# Substitutions at a minibinder's interface with a PepSY-like protein

The target was a putative beta-lactamase-inhibitor-like PepSY-like domain-containing protein from Bacteroidales.

Target sequence: MKNTRKMMAFLIGITLLTISPAYADHDRAVTTEQMPRQAQEFIARYFPGEKIAYAKKESDFFEVIYEVMFTNGSKVEFRRNGAWKEVDCRYSSLPAGIVSMPIETKVQELYPGAAVIKIERDKQEVEVKLNNGMELTFDRSHNLIGIDD

Starting minibinder sequence: SLIEELKKIVEEEKKAARAMYEIAKKKLIEDAIEYKIDPKNLEEALASLDKDYAEKEKQYEDALSALDEIEKALQ

Modelled complex:
């Protein structure tokens, strides 16, 4: 092989193919220590003793979600700032203290004895899913604004 | 030339990366105000974002350096 220029062009082509655009991204495995400090504290507080099946960082245009899956099938998603976005405990129920008291009170008022198995939130809303199949939607002031089955 | 076209592609990707970084940074700050995020958590999130951007920027710089090396070898 005496064509150094062809070899270098080939290596550059391979190198450039490994550069992903800023707005296209991939999931990558992470350790717990690579997660936001607030997320680590949340896991220690509400999921003590639960074993992690996997943790990953999902990135899109420098927007990030950290996903943690536990071996019991529970899942938590965190934002870059460590705030949770979603807690899904579909094979059990949410640990106490995650659902705010006003929302928990309303759930028990409408469906006595029901357990919350999933909660998710964004800027506008909080949605809870109950073990009886009902979904309740609240605004960020804790007013009930929707009920679905 | 091929080298010049490849440099142009890398420069456009750098520009796009910078724009997306600025958007993400603005969102972190806006979210911190809206959700009253603890300033320490915002500081750490901004540092995390800066690290991600620095890694991407290094990839582009390394690619441009490699192209410069090839260009010199062809002269």
């Amino acid at each position: 092989m005496k064509n150094t220029r062809k070899m270098m062009a080939f290596l550059i082509g391979i190198t450039l193919l490994t550069i992903s655009p800023a707005y296209a991204d991939h999931d990558r495995a992470v350790t717990t220590e690579q997660m936001p400090r607030q997320a680590q504290e949340f896991i220690a507080r509400y999921f003590p003793g639960e074993k992690i099946a996997y943790a990953k960082k999902e990135s899109d245009f420098f927007e990030v979600i950290y996903e943690v899956m536990f071996t019991n099938g529970s899942k938590v998603e965190f934002r870059r700032n460590g705030a949770w976005k979603e807690v899904d405990c579909r094979y059990s129920s949410l640990p106490a203290g995650i659902v705010s008291m006003p929302i928990e009170t309303k759930v028990q008022e409408l469906y006595p004895g029901a357990a919350v198995i999933k909660i998710e939130r964004d800027k506008q809303e909080v949605e809870v899913k109950l073990n009886n199949g009902m979904e309740l939607t609240f605004d960020r002031s804790h007013n009930l604004i929707g009920i679905d089955d | 030339s091929l080298i010049e076209e490849l440099k142009k592609i890398v420069e456009e990707e750098k520009k796009a990366a910078r724009a997306m970084y600025e958007i993400a940074k603005k969102k972190l700050i806006e979210d911190a105000i809206e959700y009253k995020i603890d300033p320490k958590n915002l500081e750490e999130a901004l540092a995390s974002l800066d690290k991600d951007y620095a890694e991407k920027e290094k990839q582009y710089e390394d690619a441009l350096s490699a192209l410069d090396e090839i260009e010199k070898a062809l002269q």

All structures and outcomes here came from computation, with no affinity measured.

## Along the two binder helices

The starting design served as the first template, the best design so far. E44Y/Y60K replaced binder E44, which formed a salt bridge with target R37, and Y60, which rested on target I19. The template was predicted to be by far the better binder. The variant could not be placed reliably on the target, perhaps because it gave up both a charge pair and a hydrophobic contact.

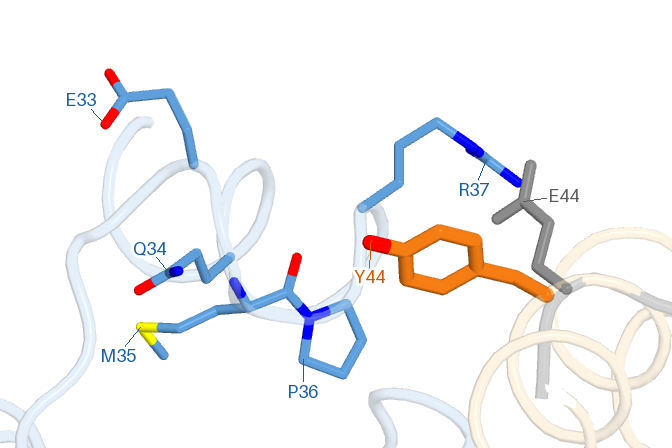
E44Y overlaid on the template's pose near target P36 and R37, with the old side chain gray, the new one orange and target residues blue. These views use one predicted model apiece and draw its polar contacts as dashes; the text follows the consensus of the predictions, so the two can differ.

L6W/D31W altered L6, which lay against target I12 and L16, and D31, which paired with target K123. The complex was expected to form far less readily. No dependable binding geometry emerged; tryptophan's bulk or the missing carboxylate may have been responsible.

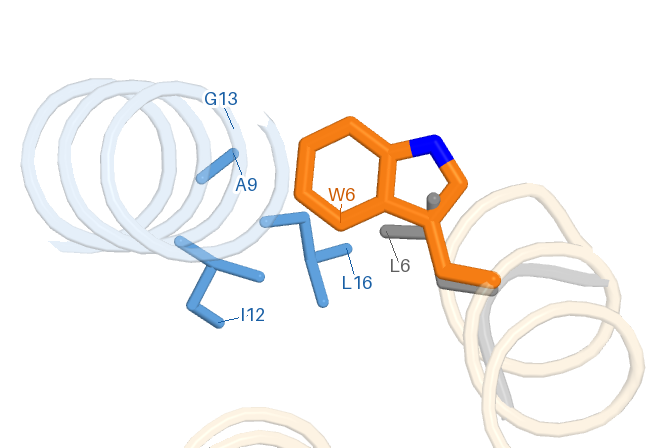
L6W overlaid on the template's pose near target I12 and L16.

E34A/Q59L changed two residues that only grazed the target, E34 at K123 and Q59 at I19. The modelled complex was much weaker. Its arrangement was uncertain, and such light original contacts did not explain the loss.

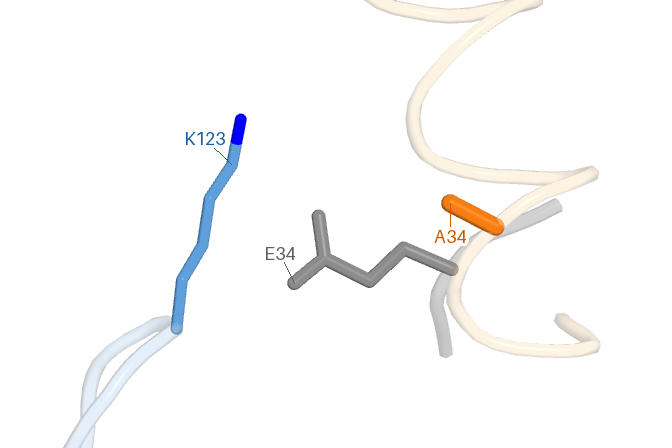
E34A overlaid on the template's pose beside target K123.

E44M/L67A removed the acid facing target R37 and shortened the leucine touching target I12. Against the template, predicted binding was judged far worse. The binder again had no reliable placement, possibly from losing charge pairing and nonpolar surface together.

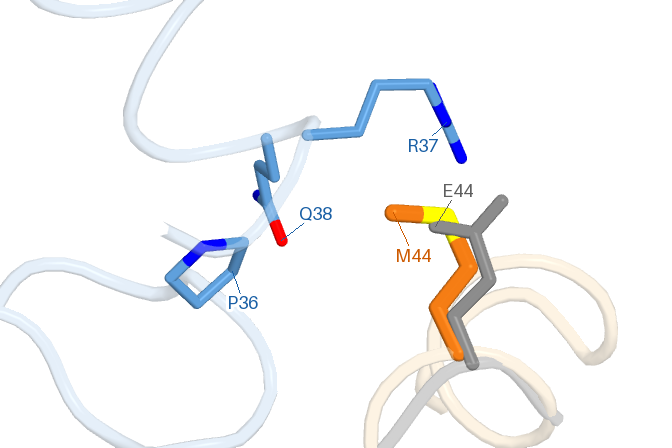
E44M overlaid on the template's pose near target P36, R37 and Q38.

## Around target F62 and the R79–N81 loop

S48E/Y53L replaced S48, which hydrogen-bonded to target R80 through backbone and side chain, and Y53, which touched target F62. The pair reduced predicted binding. E48 formed salt bridges with target K57 and R80 and a hydrogen bond to Y66, while L53 stayed on F62. However, binder D52 lost its bridge to K57, and N41 its hydrogen bond to target R37. The new acid may have competed with D52 for its partner.

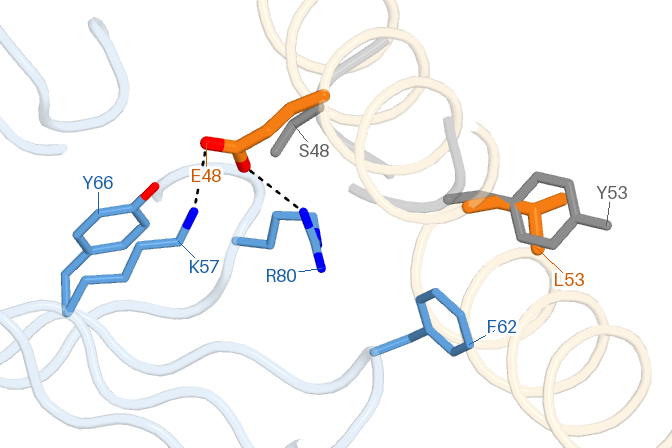
S48E/Y53L with target K57, F62, Y66 and R80.

L6R/A45M put a charge where L6 met target I12 and L16, and lengthened A45, which fitted against target R80 and N81. The template was expected to remain much the better binder. No trustworthy complex was obtained. Arginine in a hydrophobic patch and crowding at the loop were both plausible causes.

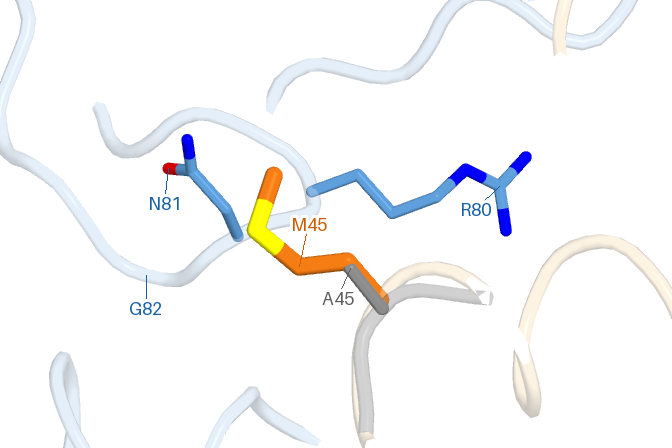
A45M overlaid on the template's pose near target R80, N81 and G82.

L28P/N41S changed L28, which leaned on target R80, and N41, which hydrogen-bonded to target R37 and Q38. The complex was predicted to form less readily. Both new residues made only glancing contact, and binder K27 and D31 lost their bridges to target E63 and K123, respectively. Proline, lacking a backbone amide hydrogen, may have distorted helix 1.

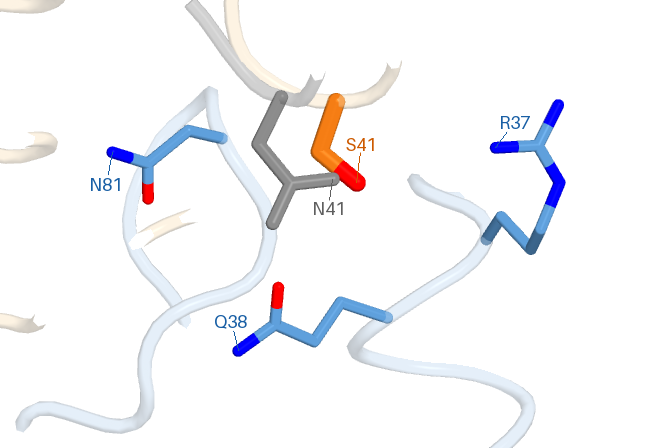
N41S with target R37, Q38 and N81.

Y35E/K56Y replaced Y35, which brushed target D122, K123 and R140, and K56, which lay on target F62. The modelled complex was tighter, and this variant became the template. Binder E35 and D31 both paired with target R79, while Y56 kept the F62 contact. Better charge matching or aromatic packing could have helped, but their effects were not separated.

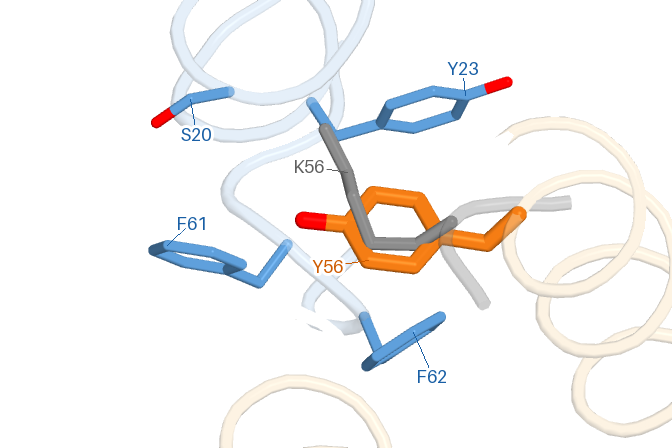
K56Y with target S20, Y23, F61 and F62.

E35M/N41D removed that acid opposite target R79 and changed N41, which hydrogen-bonded to target Q38. Predicted binding was judged about equivalent, so the template stayed. M35 and D41 scarcely reached the target, and binder D31 also lost its R79 bridge. The R79 bridges therefore appeared dispensable, at least alongside D41.

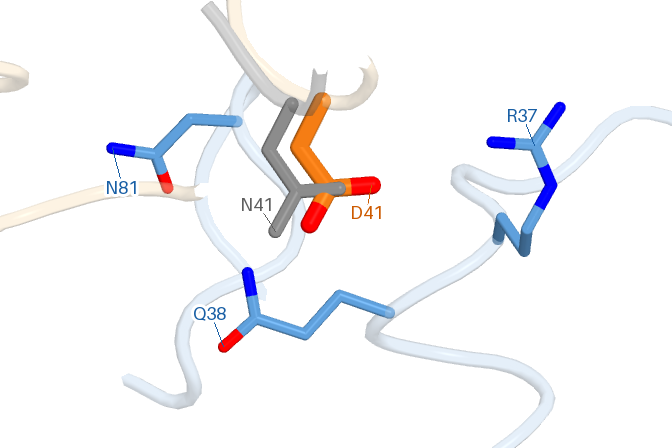
N41D with target R37, Q38 and N81.

A24V/L49F enlarged two binder residues touching target F62, with L49 also meeting target R80. The effect was to reduce predicted binding. Both kept their partners, but binder L28 left R80, L6 left target L16, and K27 lost its bridge to target E63. The added bulk probably displaced helix 1.

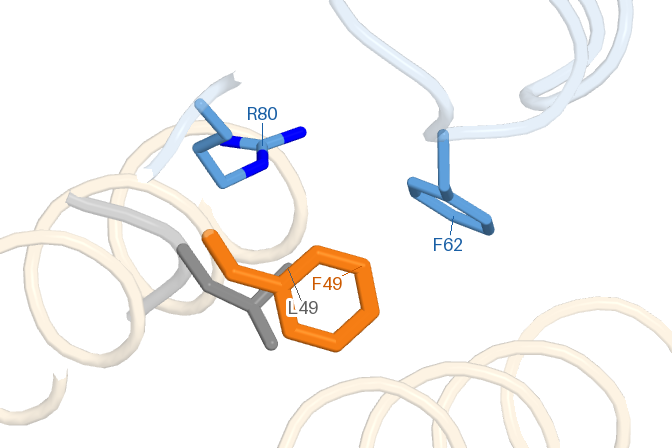
L49F with target F62 and R80.

## The binder's loop and the target's N-terminal region

I37Q/Q59F changed I37, in the binder's loop and just within reach of target N81, and Q59, which skimmed target T18 and I19. The variant was predicted to outperform the template and replaced it. Q37 hydrogen-bonded to N81, while F59 covered target I19, S20 and P21, taking over I19 from binder Y60. Either the amide's polar pairing or the ring's broad surface could have supplied the gain.

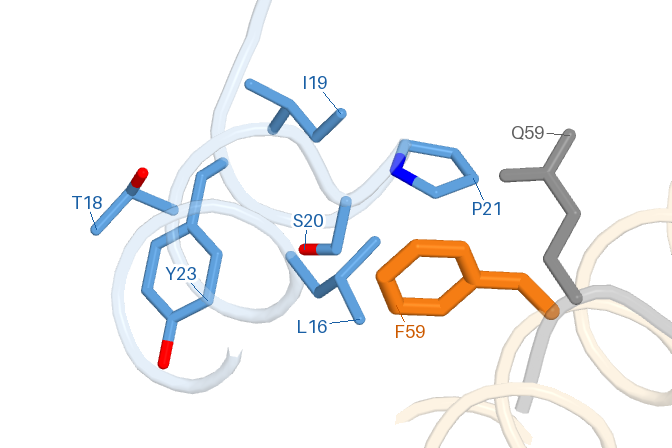
Q59F with target I19, S20, P21 and their neighbours.

Y53L/I70L replaced the ring at 53 beside target F62 and changed I70, which had no consistent partner in this template. The complex was expected to form about as readily, and the template was kept. L53 still met F62, and L70 reached target A9. Leucine seemed adequate at 53, pointing to S48E as the likelier liability in S48E/Y53L, although the templates differed.

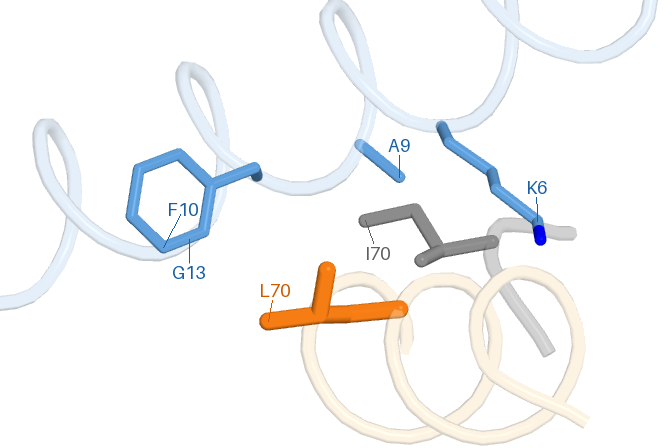
I70L with target K6, A9, F10 and G13.

## Binder positions outside the contact surface

A16E/I33K added charges at two helix 1 positions with no persistent target contact. The modelled complex was essentially no different in strength, and neither substitution was retained. Both new side chains stayed clear of the target, presumably in solvent.

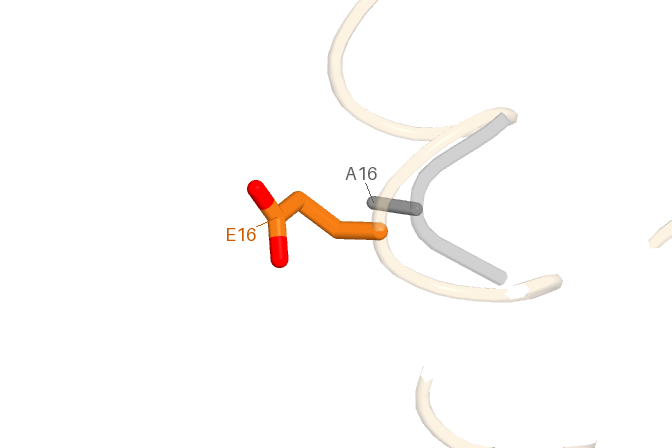
A16E, with no target residue near enough to draw.

A19K/I70L likewise changed two binder residues without regular partners. Predicted binding was judged comparable, leaving the template in place. K19 found no partner, and L70 again touched target A9, apparently too small a contact to matter.

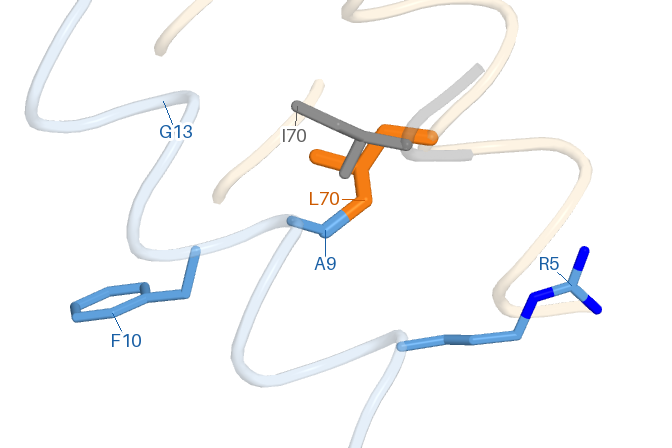
I70L with target R5, A9, F10 and G13.

## The central patch and its rim

A45L/L49V enlarged A45, beside target R80 and N81, and shortened L49, beside target F62 and R80. The pair sharply reduced predicted binding. Both positions kept those neighbours, but binder Q37 lost its bond to N81, and D31 and E35 their bridges to target R79. Leucine may have wedged the binder away from the loop, consistent with the A45M variant, though valine's shorter reach and lower helix propensity could also have contributed.

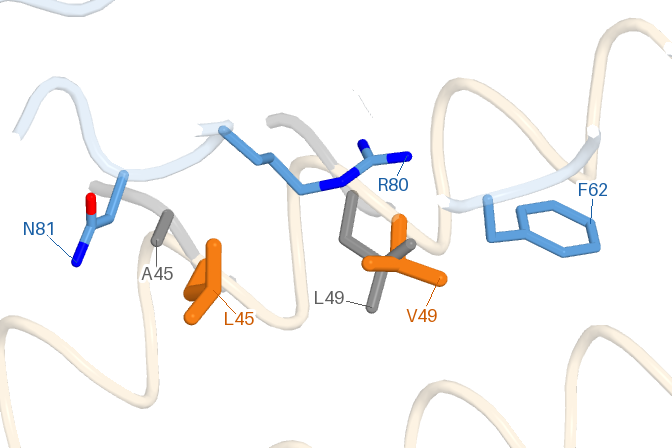
A45L/L49V with target F62, R80 and N81.

L2M/E35W changed L2, which had no lasting contact, and E35, the partner of target R79. The template was predicted to remain the better binder. M2 reached target F10, and W35 lay against target K123 and R140. Both R79 bridges disappeared, as did binder D52's contact with target F62. Since E35M/N41D had tolerated losing those bridges, tryptophan's bulk seemed a likelier cause, though M2 could not be excluded.

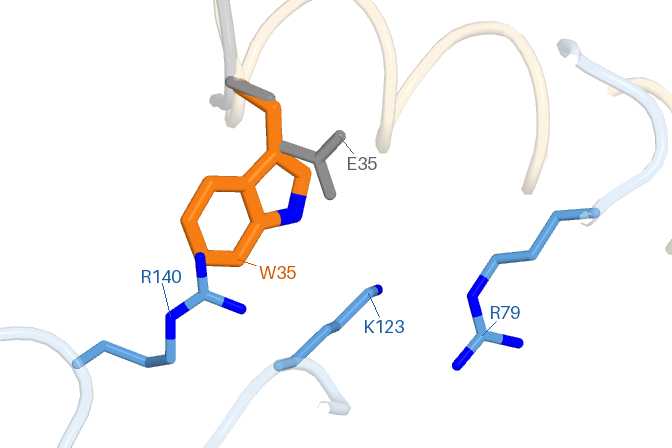
E35W with target R79, K123 and R140.

E55D/Y56R shortened E55, which paired with target R28, and replaced Y56, which touched target P21, A22 and F62 and hydrogen-bonded to the P21 backbone. The complex was expected to form about as readily, so the template stood. D55 lost the bridge, while R56 lay against target Y23 and F62. The bridge seemed optional, and arginine's long chain and flat tip may have stood in for the ring.

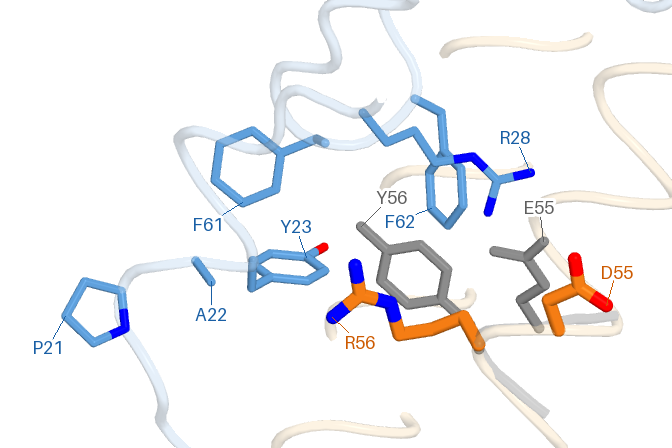
E55D/Y56R with target P21, Y23, R28 and F62.

## The interface as a whole

The best design carried Y35E/I37Q/K56Y/Q59F. It was predicted to bind far better than the starting design, with a confidently modelled interface.

Final sequence: SLIEELKKIVEEEKKAARAMYEIAKKKLIEDAIEEKQDPKNLEEALASLDKDYAEYEKFYEDALSALDEIEKALQ

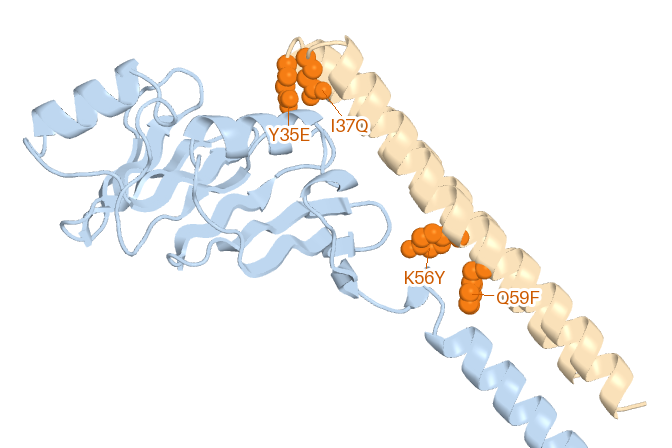
The final complex, with the target pale blue, the binder pale orange and side chains differing from the start as orange spheres.

The predictions favored a hydrophobic cradle for target F62, built from binder M20, Y21, L49, Y53 and Y56, with leucine tolerated at 53 and arginine at 56. Around target R80, they favored leucine at binder positions 28 and 49, a small alanine at 45, a hydrogen-bonding serine at 48, and an aspartate at 52 that also reached target K57. Gains came at the rim, from an acid at 35 together with tyrosine at 56, and from an amide at 37 facing target N81 together with a ring at 59 over target I19–P21.

Because substitutions came in pairs, individual preferences remained inferences. The predictions argued against extra bulk at binder positions 24, 45 and 49, a competing acid at 48, tryptophan at 35 and proline within helix 1. They also favored keeping L6 and E44, since every variant replacing either had much weaker predicted binding. Adding charges away from the interface brought no predicted benefit.